Target, a xylosyltransferase oxt-like protein from Mytilus (possibly a single domain of it): MNPDVSPTAAVSCLIKTCQNGNCVNDSCQCTPNYAGDYCQKAYSLSGCYWNDLPVELIIPLITPQICVDACIKGSYEYAGLRIGYRCKCGTNISDPFQAAMSACDVDCNGDSAYKCGGAQAMSIYHIV

Starting binder, a 112-residue nanobody: EVQLVESGGGLVQAGGSLRLSCVASGITISGNSMAWYRQPPGNERDWVATIWLGFTPYADSVKGRFTVSRDNAKNTLYLQMNSLEPEDTATYYCWDNDNDIWGQGTLVTVSS

Co-folded model of the target and the binder:
Amino acid sequence: MNPDVSPTAAVSCLIKTCQNGNCVNDSCQCTPNYAGDYCQKAYSLSGCYWNDLPVELIIPLITPQICVDACIKGSYEYAGLRIGYRCKCGTNISDPFQAAMSACDVDCNGDSAYKCGGAQAMSIYHIV
Amino acid sequence: EVQLVESGGGLVQAGGSLRLSCVASGITISGNSMAWYRQPPGNERDWVATIWLGFTPYADSVKGRFTVSRDNAKNTLYLQMNSLEPEDTATYYCWDNDNDIWGQGTLVTVSS
Repeated sequence: MNPDVSPTAAVSCLIKTCQNGNCVNDSCQCTPNYAGDYCQKAYSLSGCYWNDLPVELIIPLITPQICVDACIKGSYEYAGLRIGYRCKCGTNISDPFQAAMSACDVDCNGDSAYKCGGAQAMSIYHIV
Repeated sequence: EVQLVESGGGLVQAGGSLRLSCVASGITISGNSMAWYRQPPGNERDWVATIWLGFTPYADSVKGRFTVSRDNAKNTLYLQMNSLEPEDTATYYCWDNDNDIWGQGTLVTVSS
């Protein structure tokens, strides 16, 4: 499968059925704690961690759901957010080193209702 | 020499379309997180879209009108811009997140 979105990727709301969301403008708008092209994956906050994850994306208007969406596309099971706009993906949290939640105190640039890690700690979500 | 070179900008009437290209040389962009940014005259550089694997988020202001894509065989990133508005006037830059490399930009002017 080509991992990049091609010009033929969009599926019309006339035929697209979202599992945990509603189709708007040919994309699923997922309810909280669901993500994926059809909102087919649940996710939850695992906590705040000093650990790192191997894949990094910079998405200036990031939210936890957007970062989880990215990591689902890469077939990763963990999505981590740091410094308000950095999104990281991984398959596991190797040797977990959990931080106090106060270390993940930076608002997400895409929605200040959520925290997107801290200066050095990462908010890590598990994708089921 | 490593570089990203944008092209396809120009003057277009409102409601029109343009396709921008970003050709990479000296690096391979396959699998990299790539993005388009734009800088309107007198303003800061704004994020437009990202592409990584099958993940293509867009800024709200362009969603539904712009499409980012990549041709790995040509080592080229594209931005298809439809239903252009005067507010889309800007210099458009491509960015390779993995290598932290920017292109020099291509100017798009949308007239009413």

The site is a largely hydrophobic stretch of the target from Val55 to Leu61, together with a neighbouring helix that presents Ile66, Asp69, Ala70, Lys73 and Gly74. Tyr76, Cys89 and residues near the N-terminus lie at its margins. Both chains are numbered sequentially, so the nanobody's positions follow no antibody scheme.

At the start, the binder's framework Trp47 lies on the target's Ile59, Pro60 and Leu61. CDR2 supplies Trp52 and Phe55, which reach both the hydrophobic stretch and the helix. From CDR3, Trp95 rests on the target's Ile58, and Asn97 hydrogen-bonds to the backbone of its Glu56.

All structures and binding effects here are computed, and none has been measured. Each design is compared with the reference, the best so far, which is initially the starting binder.

## Design 1: F55Q

F55Q is predicted to impair binding severely. In the reference, the binder's Phe55 lies against the target's Ile59, Ile66, Asp69, Ala70 and Lys73. With glutamine, the nanobody cannot be placed reliably. A flexible polar amide is probably a poor substitute for a ring on this largely nonpolar surface.

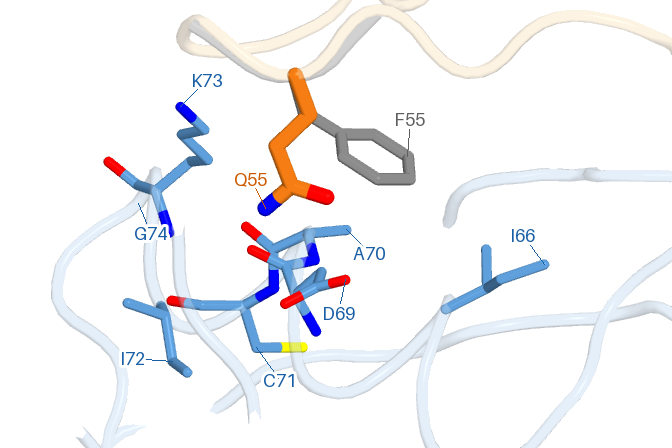
F55Q laid onto the reference pose beside target Ile66, Asp69, Ala70 and Lys73, with the old side chain gray, the new one orange and target residues blue. In every panel, a dashed line is a polar contact in that particular model; the description keeps to bonds found in a majority of the models.

## Design 2: G54Y+T56I

G54Y+T56I is predicted to destabilize the complex greatly. The binder's Gly54 only grazes the target's Lys73, Thr56 makes no consistent contact, and the variant has no dependable pose. Replacing a glycine may strain the CDR2 turn, but the two swaps cannot be separated.

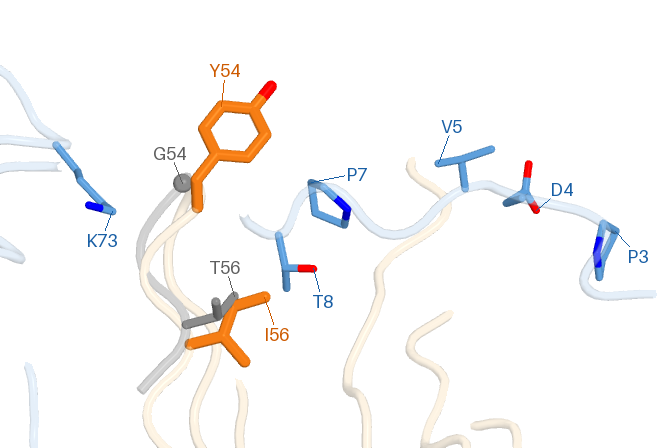
G54Y+T56I near target Pro3, Asp4, Val5 and Lys73.

## Design 3: T50S+L53Y

With T50S+L53Y, predicted binding falls sharply. The binder's Thr50 brushes the target's Ile58, while Leu53 skims its Pro3, Lys73 and Gly74. No credible arrangement emerges for the variant, and such light contacts do not explain so large a loss.

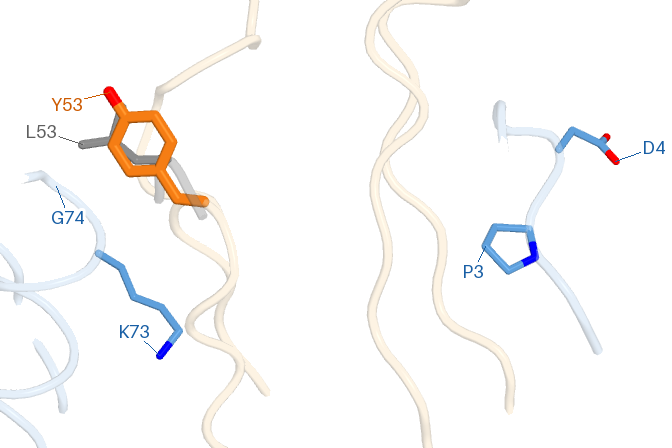
L53Y beside target Pro3, Asp4, Lys73 and Gly74.

## Design 4: I51L+F55I

I51L+F55I is predicted to impair binding heavily, leaving the pose uncertain. The binder's Ile51 has no regular contact with the target, so suspicion falls on the loss of Phe55. Isoleucine is hydrophobic but offers no flat face to the target helix, although I51L could also disturb the loop from within.

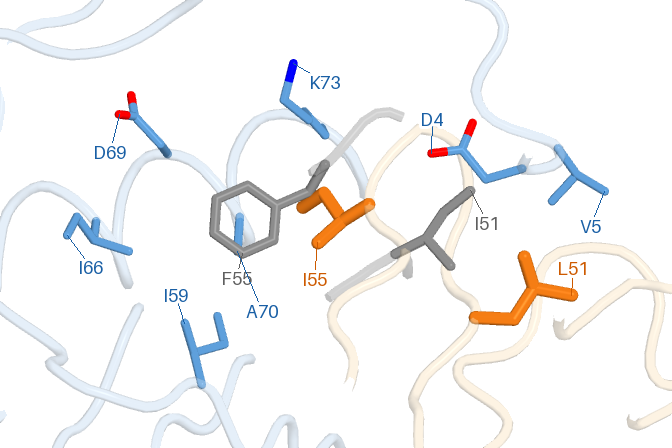
I51L+F55I with target Ile59, Ile66, Asp69, Ala70 and Lys73.

## Design 5: W52R

A large destabilization is predicted for W52R. The binder's Trp52 nestles among the target's Val55, Leu57, Ala70, Gly74, Tyr76 and Cys89, and with arginine no trustworthy pose remains. The swap presumably gives up broad ring packing and brings a charge into a hydrophobic patch.

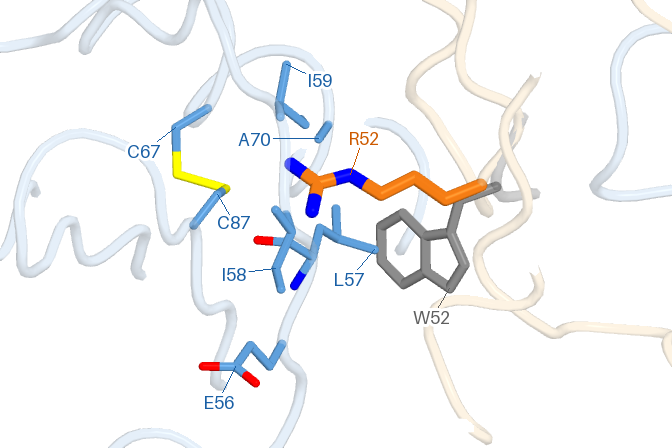
W52R laid onto the reference pose, near target Glu56, Leu57, Ile58, Ile59 and Ala70.

## Design 6: W52Y+G54S

W52Y+G54S is also predicted to destabilize the complex greatly, with no well-defined binding mode. Tyrosine keeps the binder's position 52 aromatic, but is smaller and more polar than tryptophan and may cover the patch poorly. The glycine next to the target's Lys73 changes too, so either swap could be responsible.

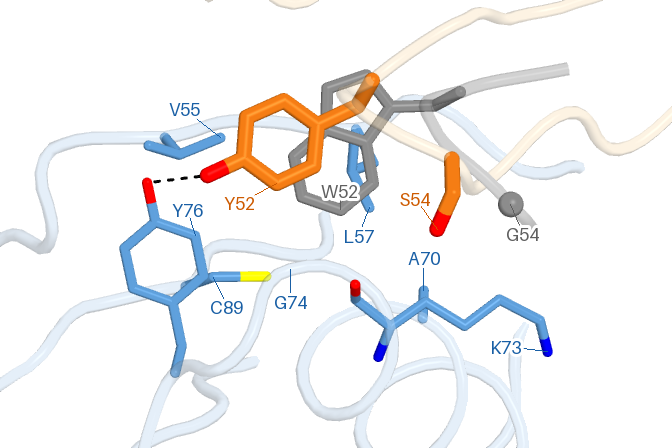
W52Y+G54S among target Val55, Leu57, Ala70, Lys73, Gly74 and Tyr76.

## Design 7: G31N+N99S

G31N+N99S is predicted to impair binding drastically. Neither the binder's Gly31 in CDR1 nor its Asn99 in CDR3 touches the target consistently, yet the variant's placement becomes unreliable. The contacts offer no explanation.

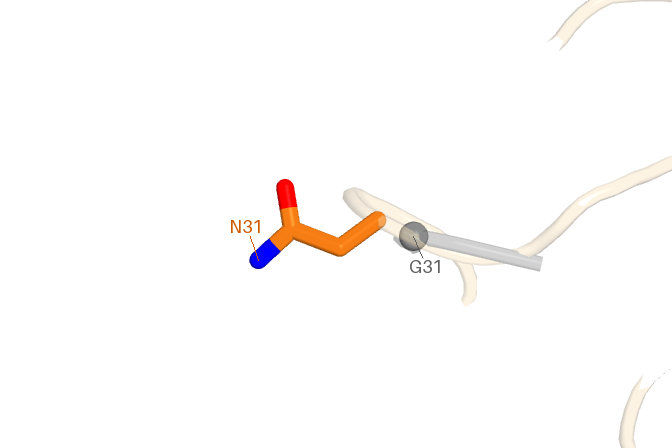
G31N, with no target residue close enough to be drawn.

## Design 8: S33A+L53E

S33A+L53E is predicted to leave binding essentially unchanged. The binder's Ala33 grazes the target's Leu57 as serine did, and Glu53 stays in light contact with its Lys73 and Gly74 without forming a salt bridge. Binder Asn97 gains a hydrogen bond to the backbone of target Ile58, with no net benefit. Position 53 seems exposed enough to accept a charge, but the starting binder remains the reference.

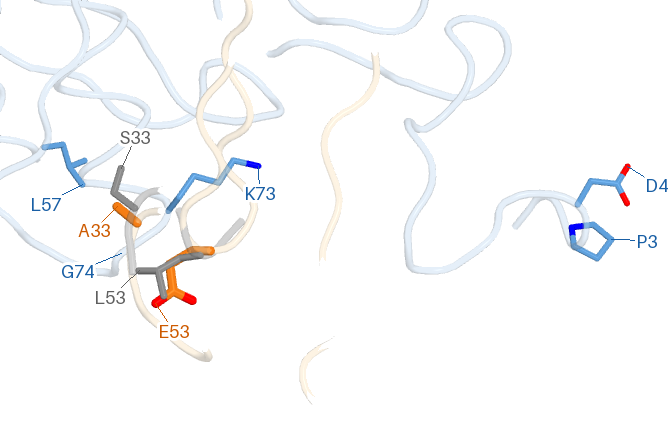
S33A+L53E near target Leu57, Lys73 and Gly74.

## Design 9: L53M+W95F

For L53M+W95F, the predicted destabilization is large, and the pose is unresolved. The binder's Leu53 is peripheral, whereas Trp95 sits on the target's Ile58. A smaller ring that covers Ile58 less well is the likelier cause, though W95F is not tested alone.

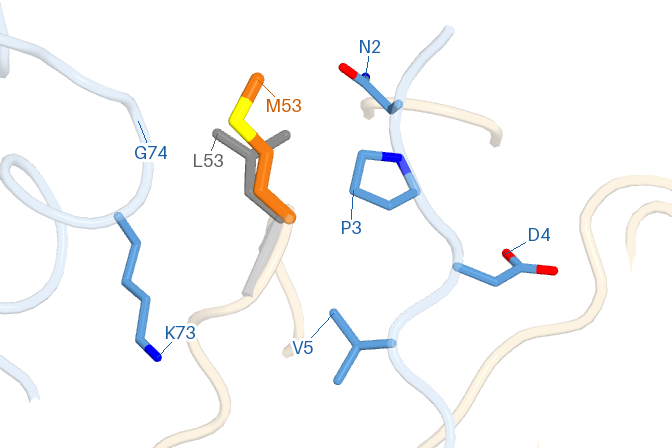
L53M beside target Pro3, Asp4, Lys73 and Gly74.

## Design 10: I51H+N97Q

I51H+N97Q is predicted to improve binding greatly. The binder's Asn97 bonded to the backbone of target Glu56. Gln97 keeps that bond, adds one to the backbone of target Ile58, and lies against Leu57 and Ile58 on the same strand. The extra methylene plausibly lets the amide reach the strand edge while adding nonpolar contact.

Binder Phe55 loses its packing with target Ile59. His51, like the isoleucine before it, makes no steady contact, but an indirect contribution cannot be excluded. Both swaps enter the new reference.

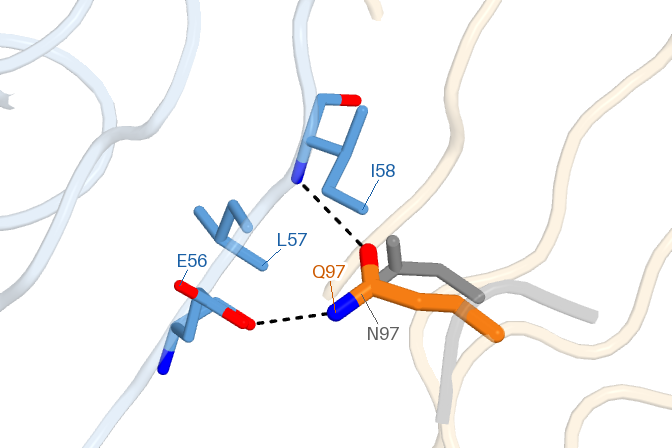
N97Q along target Glu56, Leu57 and Ile58.

## Design 11: L53V+F55Y

L53V+F55Y is predicted to impair binding severely. The binder's Val53 now presses on the target's Lys73, and Tyr55 keeps the phenylalanine's helix contacts while bonding to the backbone of target Ile66. On contacts alone, this would look like a gain. Burying a hydroxyl may cost more than its bond returns, or valine may distort the loop.

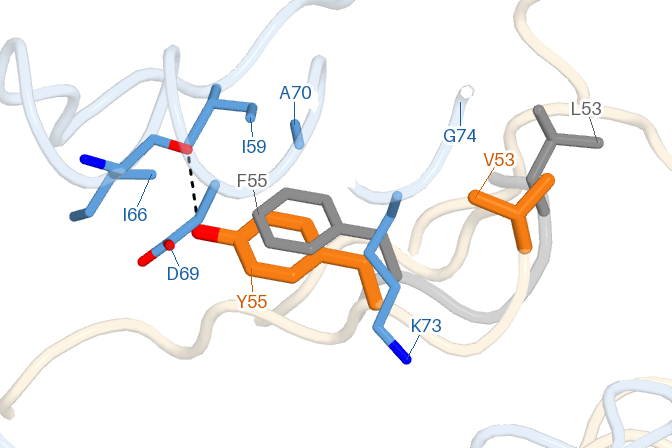
L53V+F55Y against target Ile66, Asp69, Ala70 and Lys73.

## Design 12: S33K+P57S

S33K+P57S is predicted to destabilize the complex greatly, and no convincing pose is found. In the reference, the binder's Ser33 brushes the target's Leu57 and its Pro57 rests on the target's Ile59. Both swaps look unsuited to these nonpolar neighbours, one bringing a long charged chain and the other a small polar group.

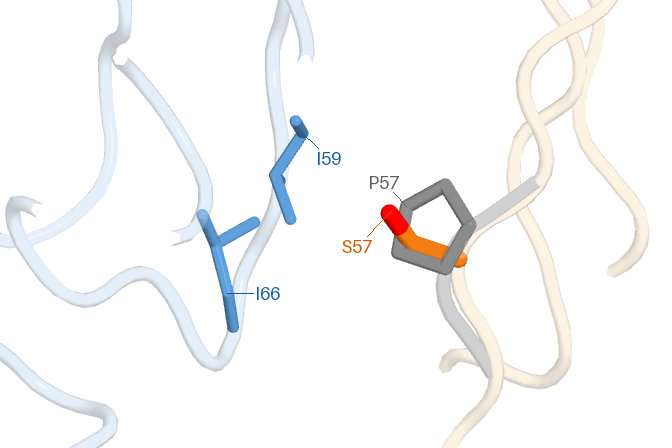
P57S laid onto the reference pose, next to target Ile59 and Ile66.

## Design 13: T50S+G54S

T50S+G54S is predicted to impair binding clearly. The binder's Ser50 loses threonine's light touch on target Ile58, and Ser54 loses glycine's on target Ser6. Binder Phe55 gains the target's Leu57 and Ile59 but leaves Asp69. CDR2 may be seated less well, though neither swap can be singled out.

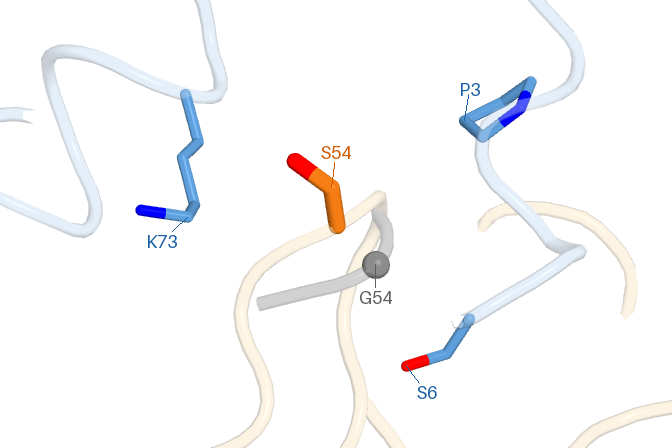
G54S near target Pro3, Ser6 and Lys73.

## Design 14: S33V

S33V is predicted to stabilize the complex clearly. Where the binder's Ser33 only grazed the target's Leu57, valine packs against it. As the only swap, it earns the credit: its branched nonpolar side chain probably fills space that serine leaves open and that alanine, in design 8, did not fill. This design becomes the reference.

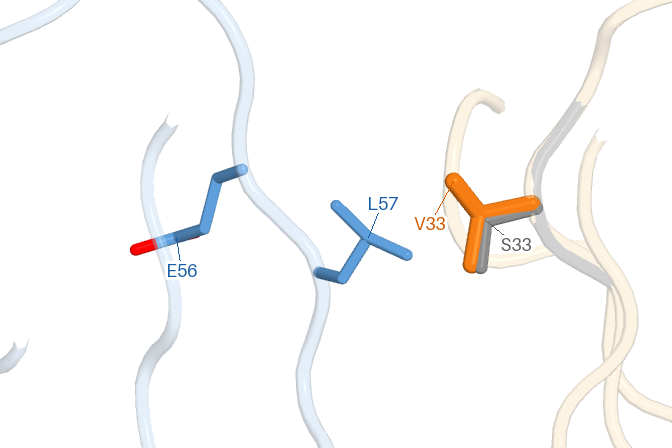
S33V beside target Glu56 and Leu57.

## Design 15: G31E+L53Y

A clear loss of binding is predicted for G31E+L53Y. The binder's Gly31 and Leu53 both skimmed the target's Asp4, with Leu53 also near Lys73 and Gly74, and neither replacement holds a contact. Binder Trp52 and Phe55 gain some packing, but binder Asp71 loses target Val5. Repulsion between the new glutamate and Asp4 may contribute.

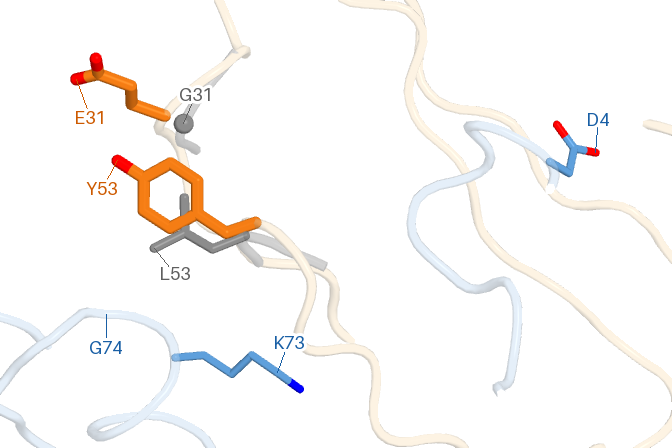
G31E+L53Y with target Asp4, Lys73 and Gly74.

## Design 16: G54R+P57W

G54R+P57W is predicted to destabilize the complex appreciably. The binder's Trp57 keeps proline's contact with target Ile59 and adds Ala70, while Arg54 merely brushes target Pro7. The pose shifts, however. Binder Trp52 gains target Tyr76, but Trp47 leaves target Leu61 and Phe55 leaves target Ile66 and Asp69. The added bulk seems to displace existing contacts.

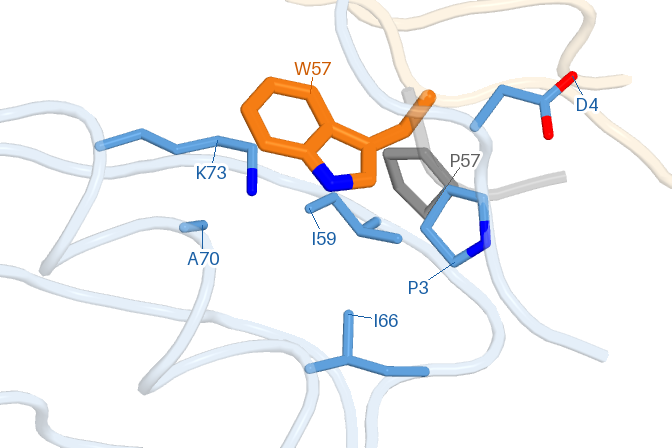
P57W near target Ile59, Ile66, Ala70 and Lys73.

## Design 17: F55L

F55L is predicted to impair binding clearly. The binder's Leu55 retains the target's Asp69 and Ala70 but no longer reaches Ile66 or Lys73. Binder Thr50 and Pro57 pick up target Ile59 and Ile66, respectively, while binder Asp71 loses target Val5. This lone swap suggests that hydrophobicity is not enough, and that the ring's span along the helix matters.

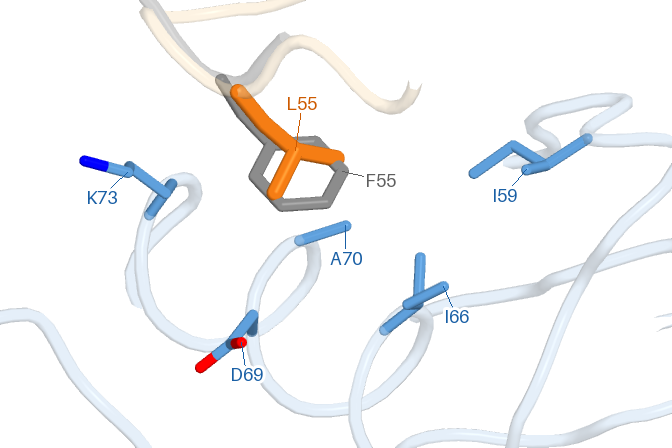
F55L facing target Ile66, Asp69, Ala70 and Lys73.

## Design 18: P57V+A59I

With P57V+A59I, binding is predicted to improve clearly. The binder's Val57 keeps proline's contact with target Ile59 and extends to Ile66. At binder position 59, isoleucine packs against target Leu61, which alanine only grazed. Binder Thr50, Trp52 and Phe55 also gain contact with target Ile59, Tyr76 and Leu57, respectively. Modest aliphatic additions appear to fill out the interface without crowding it, though the credit is shared. Both swaps join the reference.

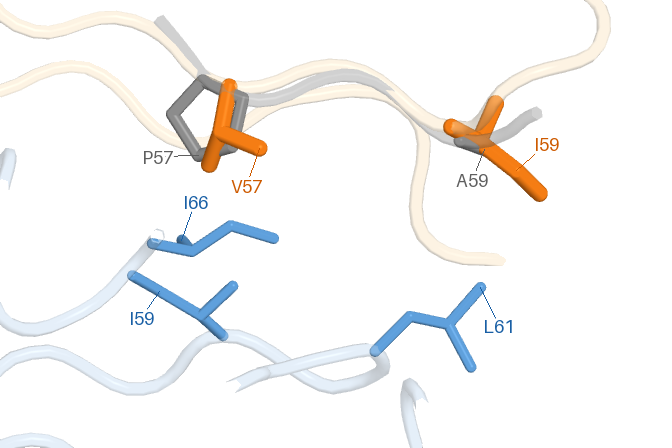
P57V+A59I against target Ile59, Leu61 and Ile66.

## Design 19: F55V+V57Y

F55V+V57Y is predicted to destabilize the complex greatly. Of the phenylalanine's target contacts, the binder's Val55 keeps only Lys73. Tyr57 takes over some of that surface, reaching target Ala70 and hydrogen-bonding to Asp69. Binder Leu53 gains target Lys73, but binder Trp52 and Ile59 lose target Tyr76 and Leu61. A ring supplied from position 57 apparently cannot stand in for the one at 55.

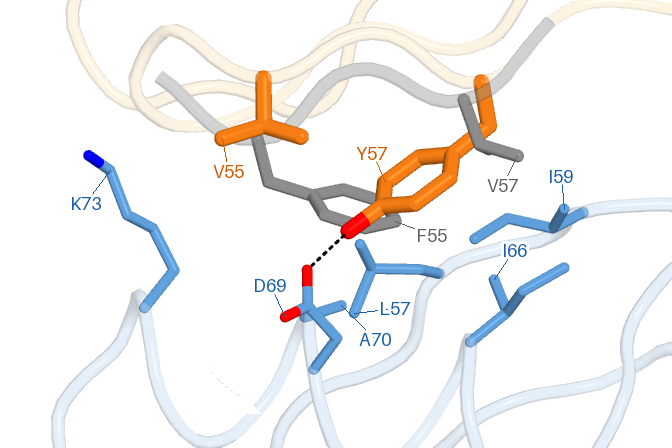
F55V+V57Y with target Leu57, Ile59, Ile66, Asp69, Ala70 and Lys73.

## The final binder and what the target wants

The best overall is design 18, which carries S33V+I51H+P57V+A59I+N97Q: EVQLVESGGGLVQAGGSLRLSCVASGITISGNVMAWYRQPPGNERDWVATHWLGFTVYIDSVKGRFTVSRDNAKNTLYLQMNSLEPEDTATYYCWDQDNDIWGQGTLVTVSS

It is predicted to bind far better than the starting nanobody, and its interface is modelled with confidence.

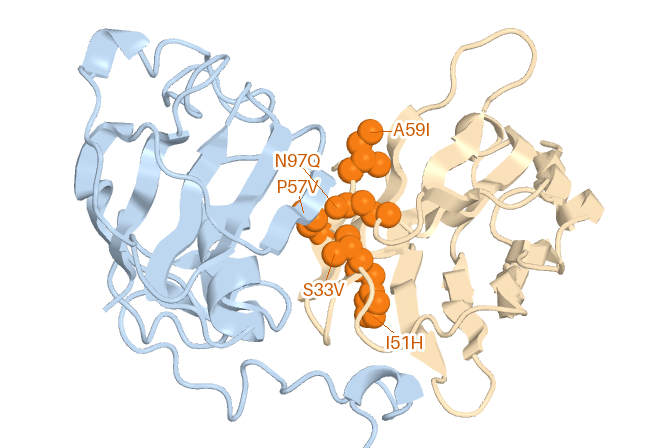
The final complex, with the target pale blue, the binder pale orange and the side chains that differ from the start as orange spheres.

The predictions favor an aromatic core on the binder. Trp52 covers the target's Val55, Leu57, Gly74 and Tyr76, and Phe55 bridges its hydrophobic stretch and helix. Every design that replaces either does worse. Trp47 and Trp95 complete the cover over target residues 58 to 61, although Trp47 is never varied and Trp95 only in a pair.

Around that core, they favor branched aliphatic side chains: the binder's Val33 on target Leu57, Val57 on target Ile59 and Ile66, and Ile59 on target Leu61. Polar groups fit where they have a partner. The binder's Gln97 bonds to the backbone of target Glu56 and Ile58, its Thr50 to the backbone of that same Ile58, and its Arg70 forms a salt bridge with target Asp4.

The predictions discourage charge at binder position 52 and probably 33, a smaller or more polar residue at 55, and bulky rings at 57. Gly31, Thr50 and Gly54 are safest left alone, though that evidence comes only from paired swaps. Additional contacts are no guarantee of better predicted binding, and seem to help most when the aromatic core stays seated.